# Interface mutations in a nanobody against a Pleionea thioredoxin

The site on this thiol-disulfide isomerase/thioredoxin from Pleionea posed a mixed chemical problem: aromatic rings and prolines lay among charged side chains and exposed backbone. A binder had to cover nonpolar surface without leaving polar groups unpaired.

Target sequence: MCLIFFAFLSIQGCDRTVDDSQFYLLNGEQKRLSDYSDGWLLINFWAEWCKPCLEEVPELNEVYHAEAELGASLLAFSYDPVDNEQLAAAKDKFNIQYPIVATDPSPVVPFKRPAKLPAMLFISPQGEVFGPLYGKQDIHTIRKAIKQIKQTE

Starting nanobody (VHH): QVQLQESGGGSVQAGGSLRLSCVASGSTFGIEATDWYRQAPGKQRELVAGITRGGRTFYGDFVKGRFTISRDNAKNTVYLQMDSLKPEDTAVYYCAAWKQVSDDGSDQYWGHGTQVTVSS

Co-folded model of the target and the binder:
């Protein structure tokens, strides 16, 4: 049903008035993208086989612990459809402290897998999607990216 | 720098089998994972199967045990065995490989694709 809202920068129509997203965190919580509209939402794409993705984990743990200061929430999105038990094991093995989106049930989200890893999408409080920004990120590069996005609005 | 060549596509009747091959050449050291994707006309490309350097495998939801990915390291070849084929499996099948290209990131490399046609 067409409703009068938007959820993507390049889409100017009214057919995005309802948040159709749905996903679960590994801890079992059900979420929608609109649950994060109080600030920015950072979507980190990663895979267990991706060495630079694993190398950025300590920096992303710092981002997670500074969410209030940044005005942002961090979520990890598995590139591969590995099962939830394997994701939980990887979370422990690599000391990933930020939430990971479960792969089962399959997430319903308006974004696609990136062609480079690691990759980060930036979703504004208004639901606009920016990026991806490729490569390893830290609190300084993320703060800079948000500032640059705001300046181009 | 990494070249991928698919082969083994063709036409089969529903219920039949095909085995696709993806041969990697060039700078193949450091390949982290190799995947099969497919794309039918007018549809989005979708993941079929993947295999990591360590041998871990994963499959798209629609596979439902009908396809098997495997690797022969001596030949730098990744295979997709496709059994119980359905007309819905008709698509161009692409091999893709992930390789770390810098300390900062990994890039995905693509083959040219091989056509699979399943007639009812």
């Amino acid at each position: 049903m067409c409703l009068i809202f938007f959820a993507f920068l390049s889409i100017q129509g009214c057919d995005r008035t309802v948040d159709d997203s749905q996903f679960y965190l590994l801890n079992g919580e059900q979420k929608r993208l609109s649950d994060y509209s109080d600030g920015w939402l950072l979507i980190n794409f990663w895979a267990e086989w991706c060495k630079p993705c694993l190398e950025e984990v300590p920096e992303l743990n710092e981002v997670y612990h500074a969410e209030a200061e940044l005005g942002a929430s961090l979520l990890a999105f598995s590139y591969d459809p590995v099962d939830n038990e394997q994701l939980a094991a990887a979370k422990d093995k690599f000391n990933i402290q930020y939430p990971i989106v479960a792969t089962d049930p399959s997430p319903v989200v308006p974004f696609k897998r990136p062609a480079k890893l690691p990759a980060m999408l930036f979703i504004s409080p208004q639901g606009e999607v920016f990026g991806p920004l490729y490569g390893k990120q830290d609190i300084h590069t993320i703060r800079k990216a948000i500032k640059q996005i705001k300046q181009t609005e | 720098q990494v070249q991928l060549q698919e082969s083994g596509g063709g036409s089969v009747q529903a219920g039949g089998s095909l085995r696709l091959s993806c041969v990697a050449s060039g700078s193949t050291f450091g390949i982290e994972a190799t995947d099969w994707y497919r794309q039918a006309p007018g549809k989005q490309r979708e993941l079929v199967a993947g295999i990591t350097r360590g041998g871990r495998t994963f499959y798209g939801d629609f596979v439902k045990g009908r396809f098997t990915i495997s690797r022969d390291n001596a030949k730098n070849t990744v295979y997709l065995q496709m059994d119980s084929l359905k007309p819905e499996d008709t698509a161009v099948y692409y091999c893709a490989a992930w390789k770390q290209v810098s300390d900062d990131g990994s890039d995905q490399y693509w083959g040219h694709g091989t056509q699979v046609t399943v007639s009812s």

All structures and binding outcomes described here were computed by a predictive model, not measured. Numbering is sequential along each chain and follows no antibody scheme.

Initially, all three CDRs touched target W49, CDR3 hydrogen-bonded to the target backbone at A115, L117 and K136, and framework Y37 and L47 met target Y79 and P81. Each variant was made from, and compared with, the best design so far, termed the reference. All mutations were in the binder.

## Variant 1: E32->M + A33->R + D104->E + D107->G

In CDR1, E32 and A33 rested against target W49, and E32 hydrogen-bonded to the target K51 backbone. In CDR3, D104 engaged target G135 and K136, while D107 touched target K116. The calculation strongly disfavored the variant. No reliable complex emerged, so the cause remained unassigned.

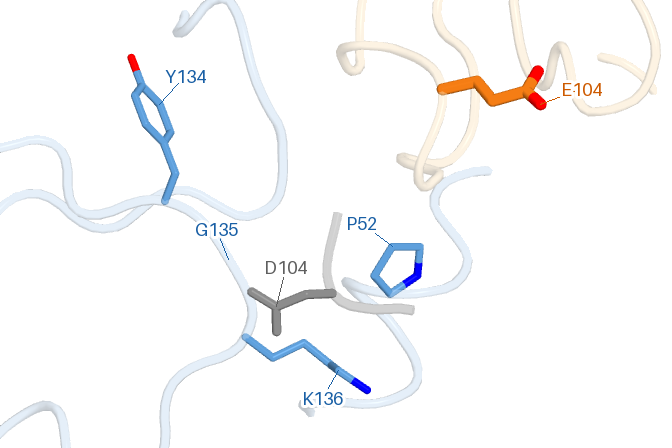
D104->E overlaid on the reference pose near target G135 and K136, with the old side chain gray, the new one orange and target residues blue. These views use one predicted model apiece and draw its polar contacts as dashes; the discussion ignores those that don't recur across predictions.

## Variant 2: G105->D

CDR3 G105 grazed target P52, L117 and P118. With aspartate there, the design ranked lower. D105 made only marginal contacts, and neighboring D104 gained a salt bridge to target K136 but lost packing against target G135 and a hydrogen bond to the K136 backbone. The added carboxylate may have disturbed the loop's fit.

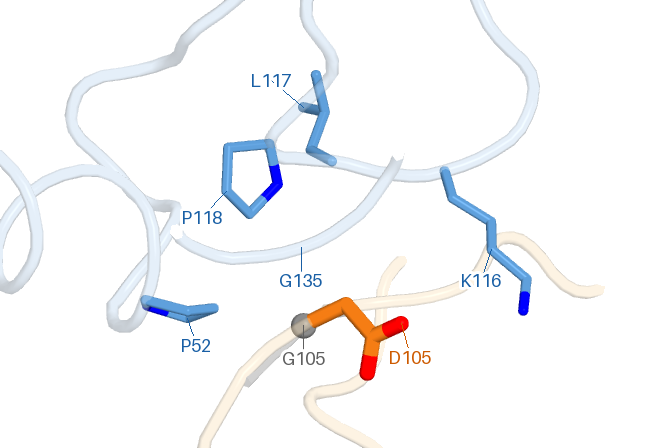
G105->D with target P52, K116, L117, P118 and G135.

## Variant 3: A33->K

The small side chain of CDR1 A33 touched target W49. Lysine was predicted to be beneficial, and this variant became the reference. K33 kept that contact and added a salt bridge to target D80, probably suiting the position because its hydrocarbon stem could lie against the ring while its amine reached the acid.

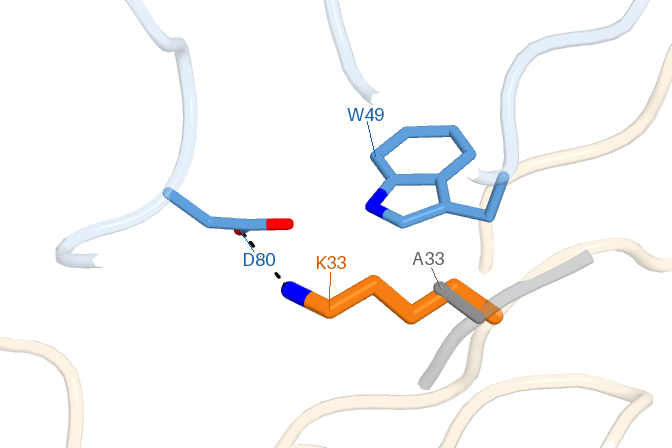
A33->K with target W49 and D80.

## Variant 4: R56->H + F58->E + D103->N + D104->E

In CDR2, R56 formed a salt bridge with target E48, and F58 covered target D80 and V82. CDR3 D103 and D104 hydrogen-bonded to target K136. By the model, the variant was much less likely to bind. N103 and E104 preserved those hydrogen bonds, but H56 lost the salt bridge and E58 brought negative charge close to target D80. CDR2 electrostatics were the likeliest cause, although no mutation was isolated.

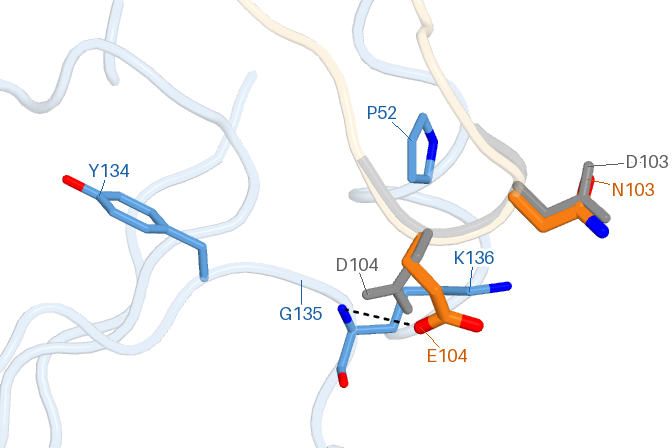
D103->N + D104->E with target Y134, G135 and K136.

## Variant 5: F58->N + D104->M + G105->V

Binder F58 lay against target D80 and V82, binder D104 engaged target G135 and K136, and binder G105 made only glancing contacts. The variant ranked higher, and all three mutations were carried forward. N58 touched the target only lightly, while M104 packed against target K136 and kept their backbone hydrogen bond. V105 met target K116 and G135, and binder D107 gained a salt bridge to that lysine. Fuller CDR3 packing plausibly outweighed the reduced CDR2 contact.

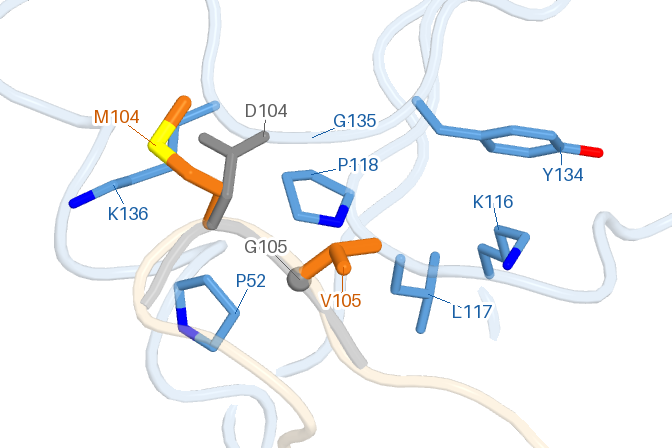
D104->M + G105->V with target K116, G135 and K136.

## Variant 6: T52->N + R56->K + D103->N + S106->G

CDR2 T52 touched target W49, and R56 paired with target E48. CDR3 D103 and S106 made backbone hydrogen bonds to target K136 and L117, respectively. These substitutions were predicted to be highly deleterious. The model could not place the binder with confidence, leaving no contacts to explain why such modest changes cost so much.

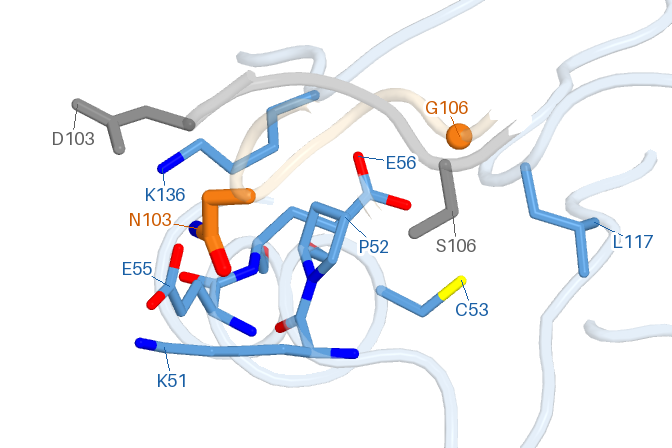
D103->N + S106->G overlaid on the reference pose near target P52, L117 and K136.

## Variant 7: W98->L + V105->G + S106->L

CDR3 W98 spanned target W49, Y79, A115, K116 and L117. Binder V105 met target K116 and G135, and binder S106 paired with the target L117 backbone. The variant ranked far below the reference, with no dependable pose. Shrinking both the tryptophan and the valine may have left the loop with too little support.

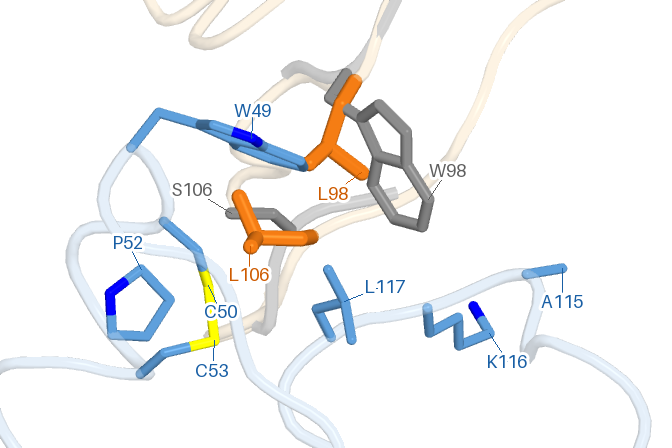
W98->L + S106->L overlaid on the reference pose near target W49, P52 and L117.

## Variant 8: W98->L

Here only binder W98 changed, removing the indole that linked target W49 and Y79 with the A115–L117 segment. The calculation strongly disfavored leucine, and the binder's placement was uncertain. In this background, the smaller side chain probably could not fill the vacated space.

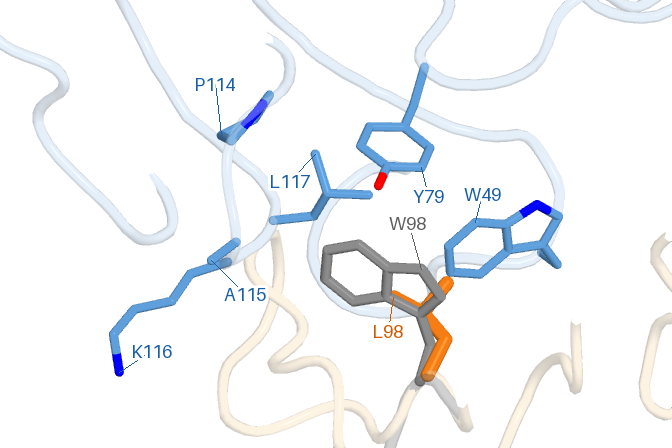
W98->L overlaid on the reference pose near target W49, Y79 and L117.

## Variant 9: T52->F + Q100->W + V105->I

Binder T52 contacted target W49, CDR3 Q100 lay against target K51 and P52, and binder V105 met target K116 and G135. Enlarging all three made binding far less likely, by the model. No trustworthy complex was obtained, so steric crowding remained a conjecture.

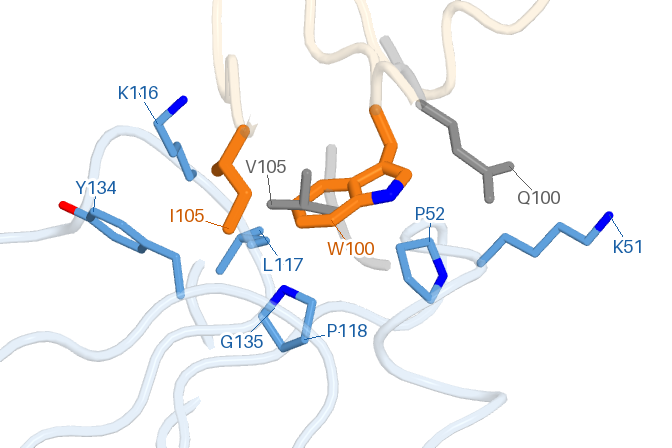
Q100->W + V105->I overlaid on the reference pose near target K51, P52, K116 and G135.

## Variant 10: E32->V + R56->S + S106->T + Q108->E

Binder E32 engaged target W49 and K51, and binder R56 paired with target E48. In CDR3, S106 hydrogen-bonded to target L117, and Q108 to target Y79 and A115. The combination ranked much lower. T106 and E108 kept these bonds, and E108 added a salt bridge to target R113. However, V32 lost the hydrogen bond to the target K51 backbone and S56 had no stable partner, losses that probably outweighed the gain.

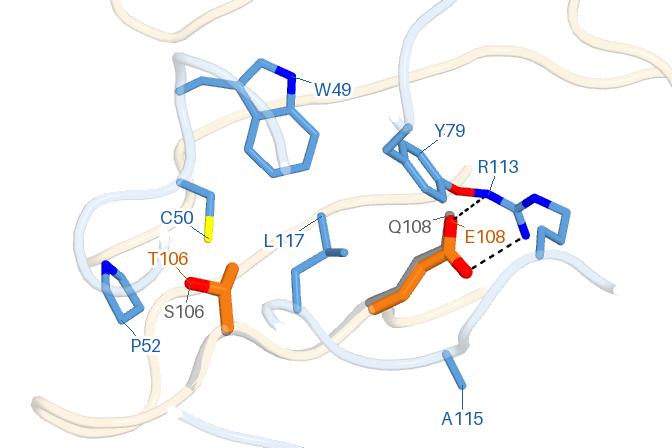
S106->T + Q108->E with target Y79, R113, A115 and L117.

## Variant 11: F29->S + V105->G + S106->L

CDR1 F29 had no persistent target contact, whereas binder V105 met target K116 and G135, and binder S106 bonded to the target L117 backbone. The set was predicted to be roughly neutral and was not retained. L106 kept the backbone bond and added packing against target W49, C50 and P52. Losses may have offset this: G105 made little contact, binder E32 released target W49 and K51, and binder Q100 also left K51. S29 remained disengaged.

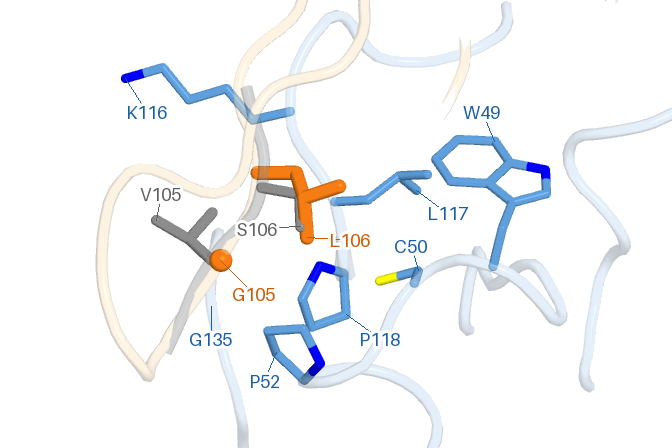
V105->G + S106->L with target W49, C50, P52 and K116.

## Variant 12: K33->S + W98->R + S106->R + D107->Q

Binder K33 and D107 formed salt bridges with target D80 and K116, respectively. Binder W98 covered the target's aromatic pair, and binder S106 bonded to target L117. The calculation heavily disfavored the variant and settled on no clear pose. Removing both ion pairs while placing arginines near nonpolar surface was a plausible cause.

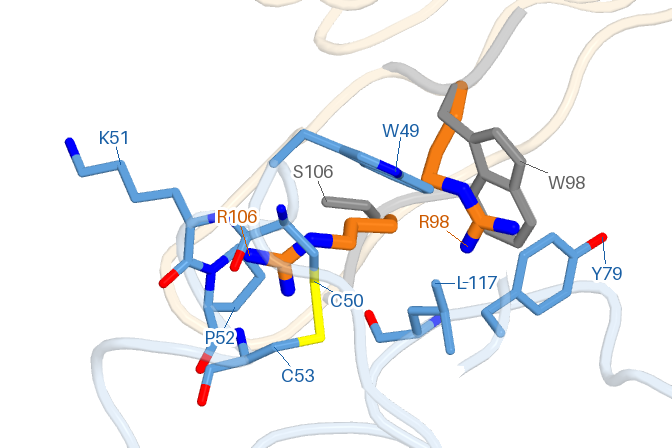
W98->R + S106->R overlaid on the reference pose near target W49, P52, Y79 and L117.

## Variant 13: E32->L + W98->Y + V105->I

Binder E32 and W98 both touched target W49, with W98 extending to target Y79 and A115–L117, while binder V105 met target K116 and G135. The variant ranked far lower, without a credible pose. Keeping an aromatic ring at position 98 was evidently insufficient here, though either accompanying mutation could have contributed.

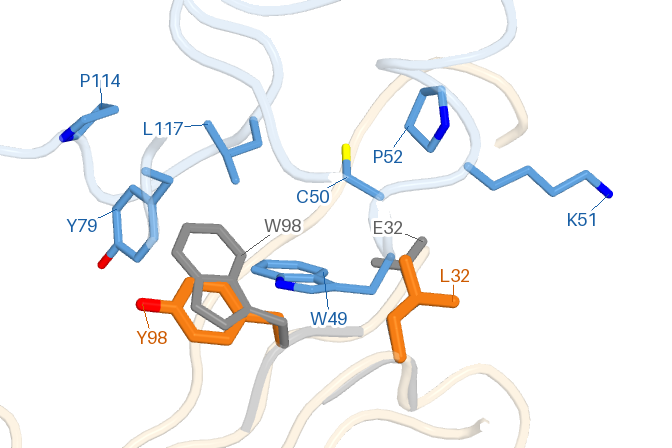
E32->L + W98->Y overlaid on the reference pose near target W49, K51 and Y79.

## Variant 14: F29->S + W98->L + M104->D + S106->L

Binder F29 lacked a stable partner, and binder W98 spanned target W49, Y79 and A115–L117. Binder M104 and S106 paired with the target backbone at K136 and L117. This variant was favored by the calculation and became the reference.

L98 packed against target W49 and Y79, while L106 covered target W49 and P52 and kept its backbone bond. D104 touched target G135 and K136, hydrogen-bonding to the latter's backbone, and S29 stayed disengaged. Target R113 now paired with binder D35, although it also neared binder K33, and D35 approached target D80. Binder E32 lost its hydrogen bond to target K51, and binder Q100 left target K51 and P52.

The leucines may have shared the nonpolar coverage once provided by tryptophan. Both were also present in variant 7, however, so the gain apparently depended on S29, D104, the retained V105 or some combination of them.

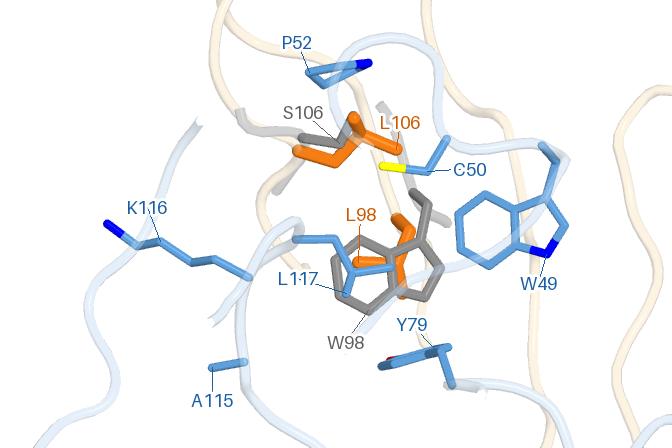
W98->L + S106->L with target W49, P52, Y79 and L117.

## Variant 15: D35->Y + L106->F + D107->Q

CDR1 D35 and CDR3 D107 formed salt bridges with target R113 and K116, and binder L106 covered target W49 and P52. The mutations were predicted to be strongly deleterious. The binder shifted, with F106 meeting a different target patch that included F130, L133 and I149. Y35 found no steady partner, and Q107 only brushed target Q148. Lost ion pairs and added bulk may together have dislodged the binder.

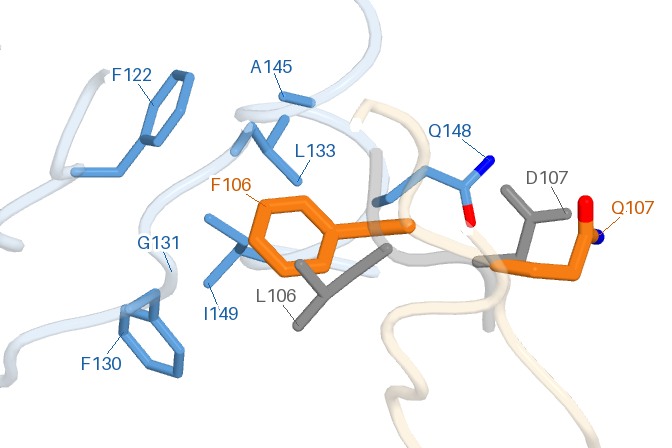
L106->F + D107->Q near target F130, L133, Q148 and I149, with the reference binder overlaid on the variant's pose.

## Variant 16: T52->L

CDR2 T52 sat against target W49. With leucine, the design was much less likely to bind, by the model. L52 still touched that ring, and binder K33 gained packing against target D80, but binder R56 and N58 lost theirs against target Q86 and D80, respectively. The longer side chain may have displaced CDR2, although the contacts only partly explained so large an effect.

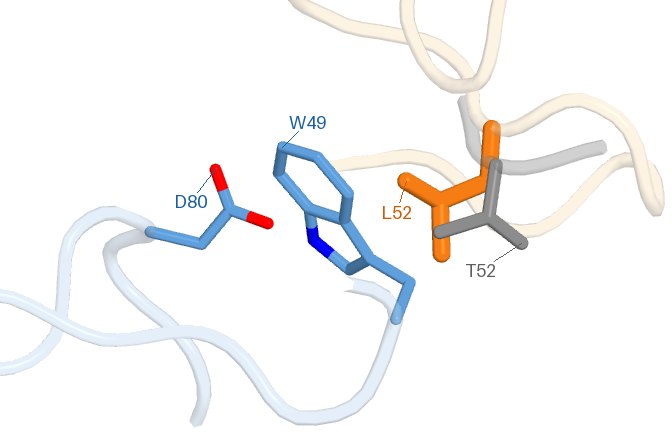
T52->L with target W49 and D80.

## Variant 17: D35->W

Binder D35 paired with target R113 while lying near the like-charged target D80. Tryptophan ranked far lower. W35 packed against target W49 and Y79, and binder D104 gained a salt bridge to target K136. However, target R113 lost its ion pair and its contact with binder L47, and binder R56 left target Q86. The arrangement around target R113 apparently mattered more than added aromatic packing or relief of charge repulsion.

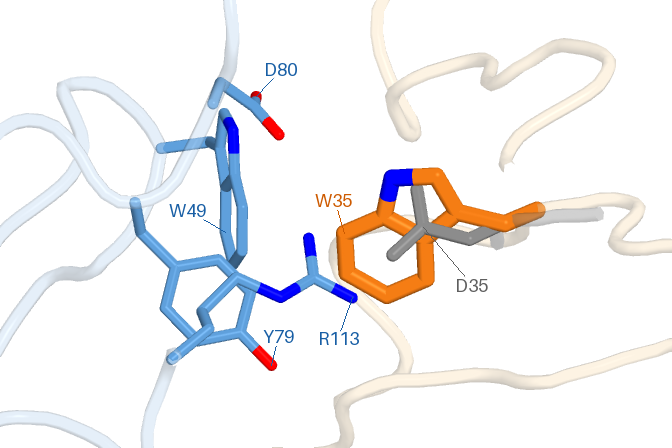
D35->W with target W49, Y79, D80 and R113.

## F29->S + A33->K + F58->N + W98->L + G105->V + S106->L

Variant 14, carrying these net mutations, was the best design overall. It ranked far above the starting nanobody, and its interface was predicted with confidence.

Final sequence: QVQLQESGGGSVQAGGSLRLSCVASGSTSGIEKTDWYRQAPGKQRELVAGITRGGRTNYGDFVKGRFTISRDNAKNTVYLQMDSLKPEDTAVYYCAALKQVSDDVLDQYWGHGTQVTVSS

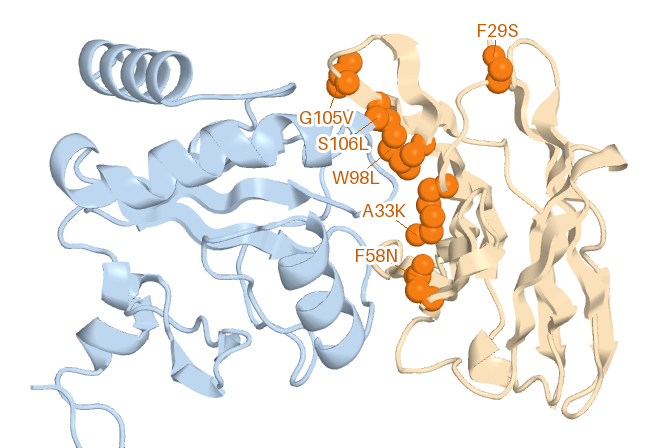
The whole final complex, with the target pale blue, the binder pale orange and side chains that differ from the start as orange spheres.

## What the predictions favored

The predictions favored a closely fitted cover over target W49, Y79 and P52, supplied by binder E32, K33, T52, L98 and L106. Position 52 suited the compact threonine better than leucine. Leucine at 98 was favored only together with L106, V105, D104 and S29. CDR3 also hydrogen-bonded to the target backbone, through binder positions 108, 106 and 104 to target A115, L117 and K136, respectively.

Around this core, the preferred design carried complementary charges: binder K33, D35, R56 and D107 paired with target D80, R113, E48 and K116, respectively. Single mutations supported lysine at 33 and aspartate at 35, whereas evidence for the other pairs came only from combinations.

The calculations argued against aspartate at binder position 105, leucine at 52, tryptophan at 35 and W98->L on its own. Combinations that removed binder R56 or placed an acid at 58 were also disfavored. Added contacts were generally not predicted to help when they came at the cost of an existing salt bridge.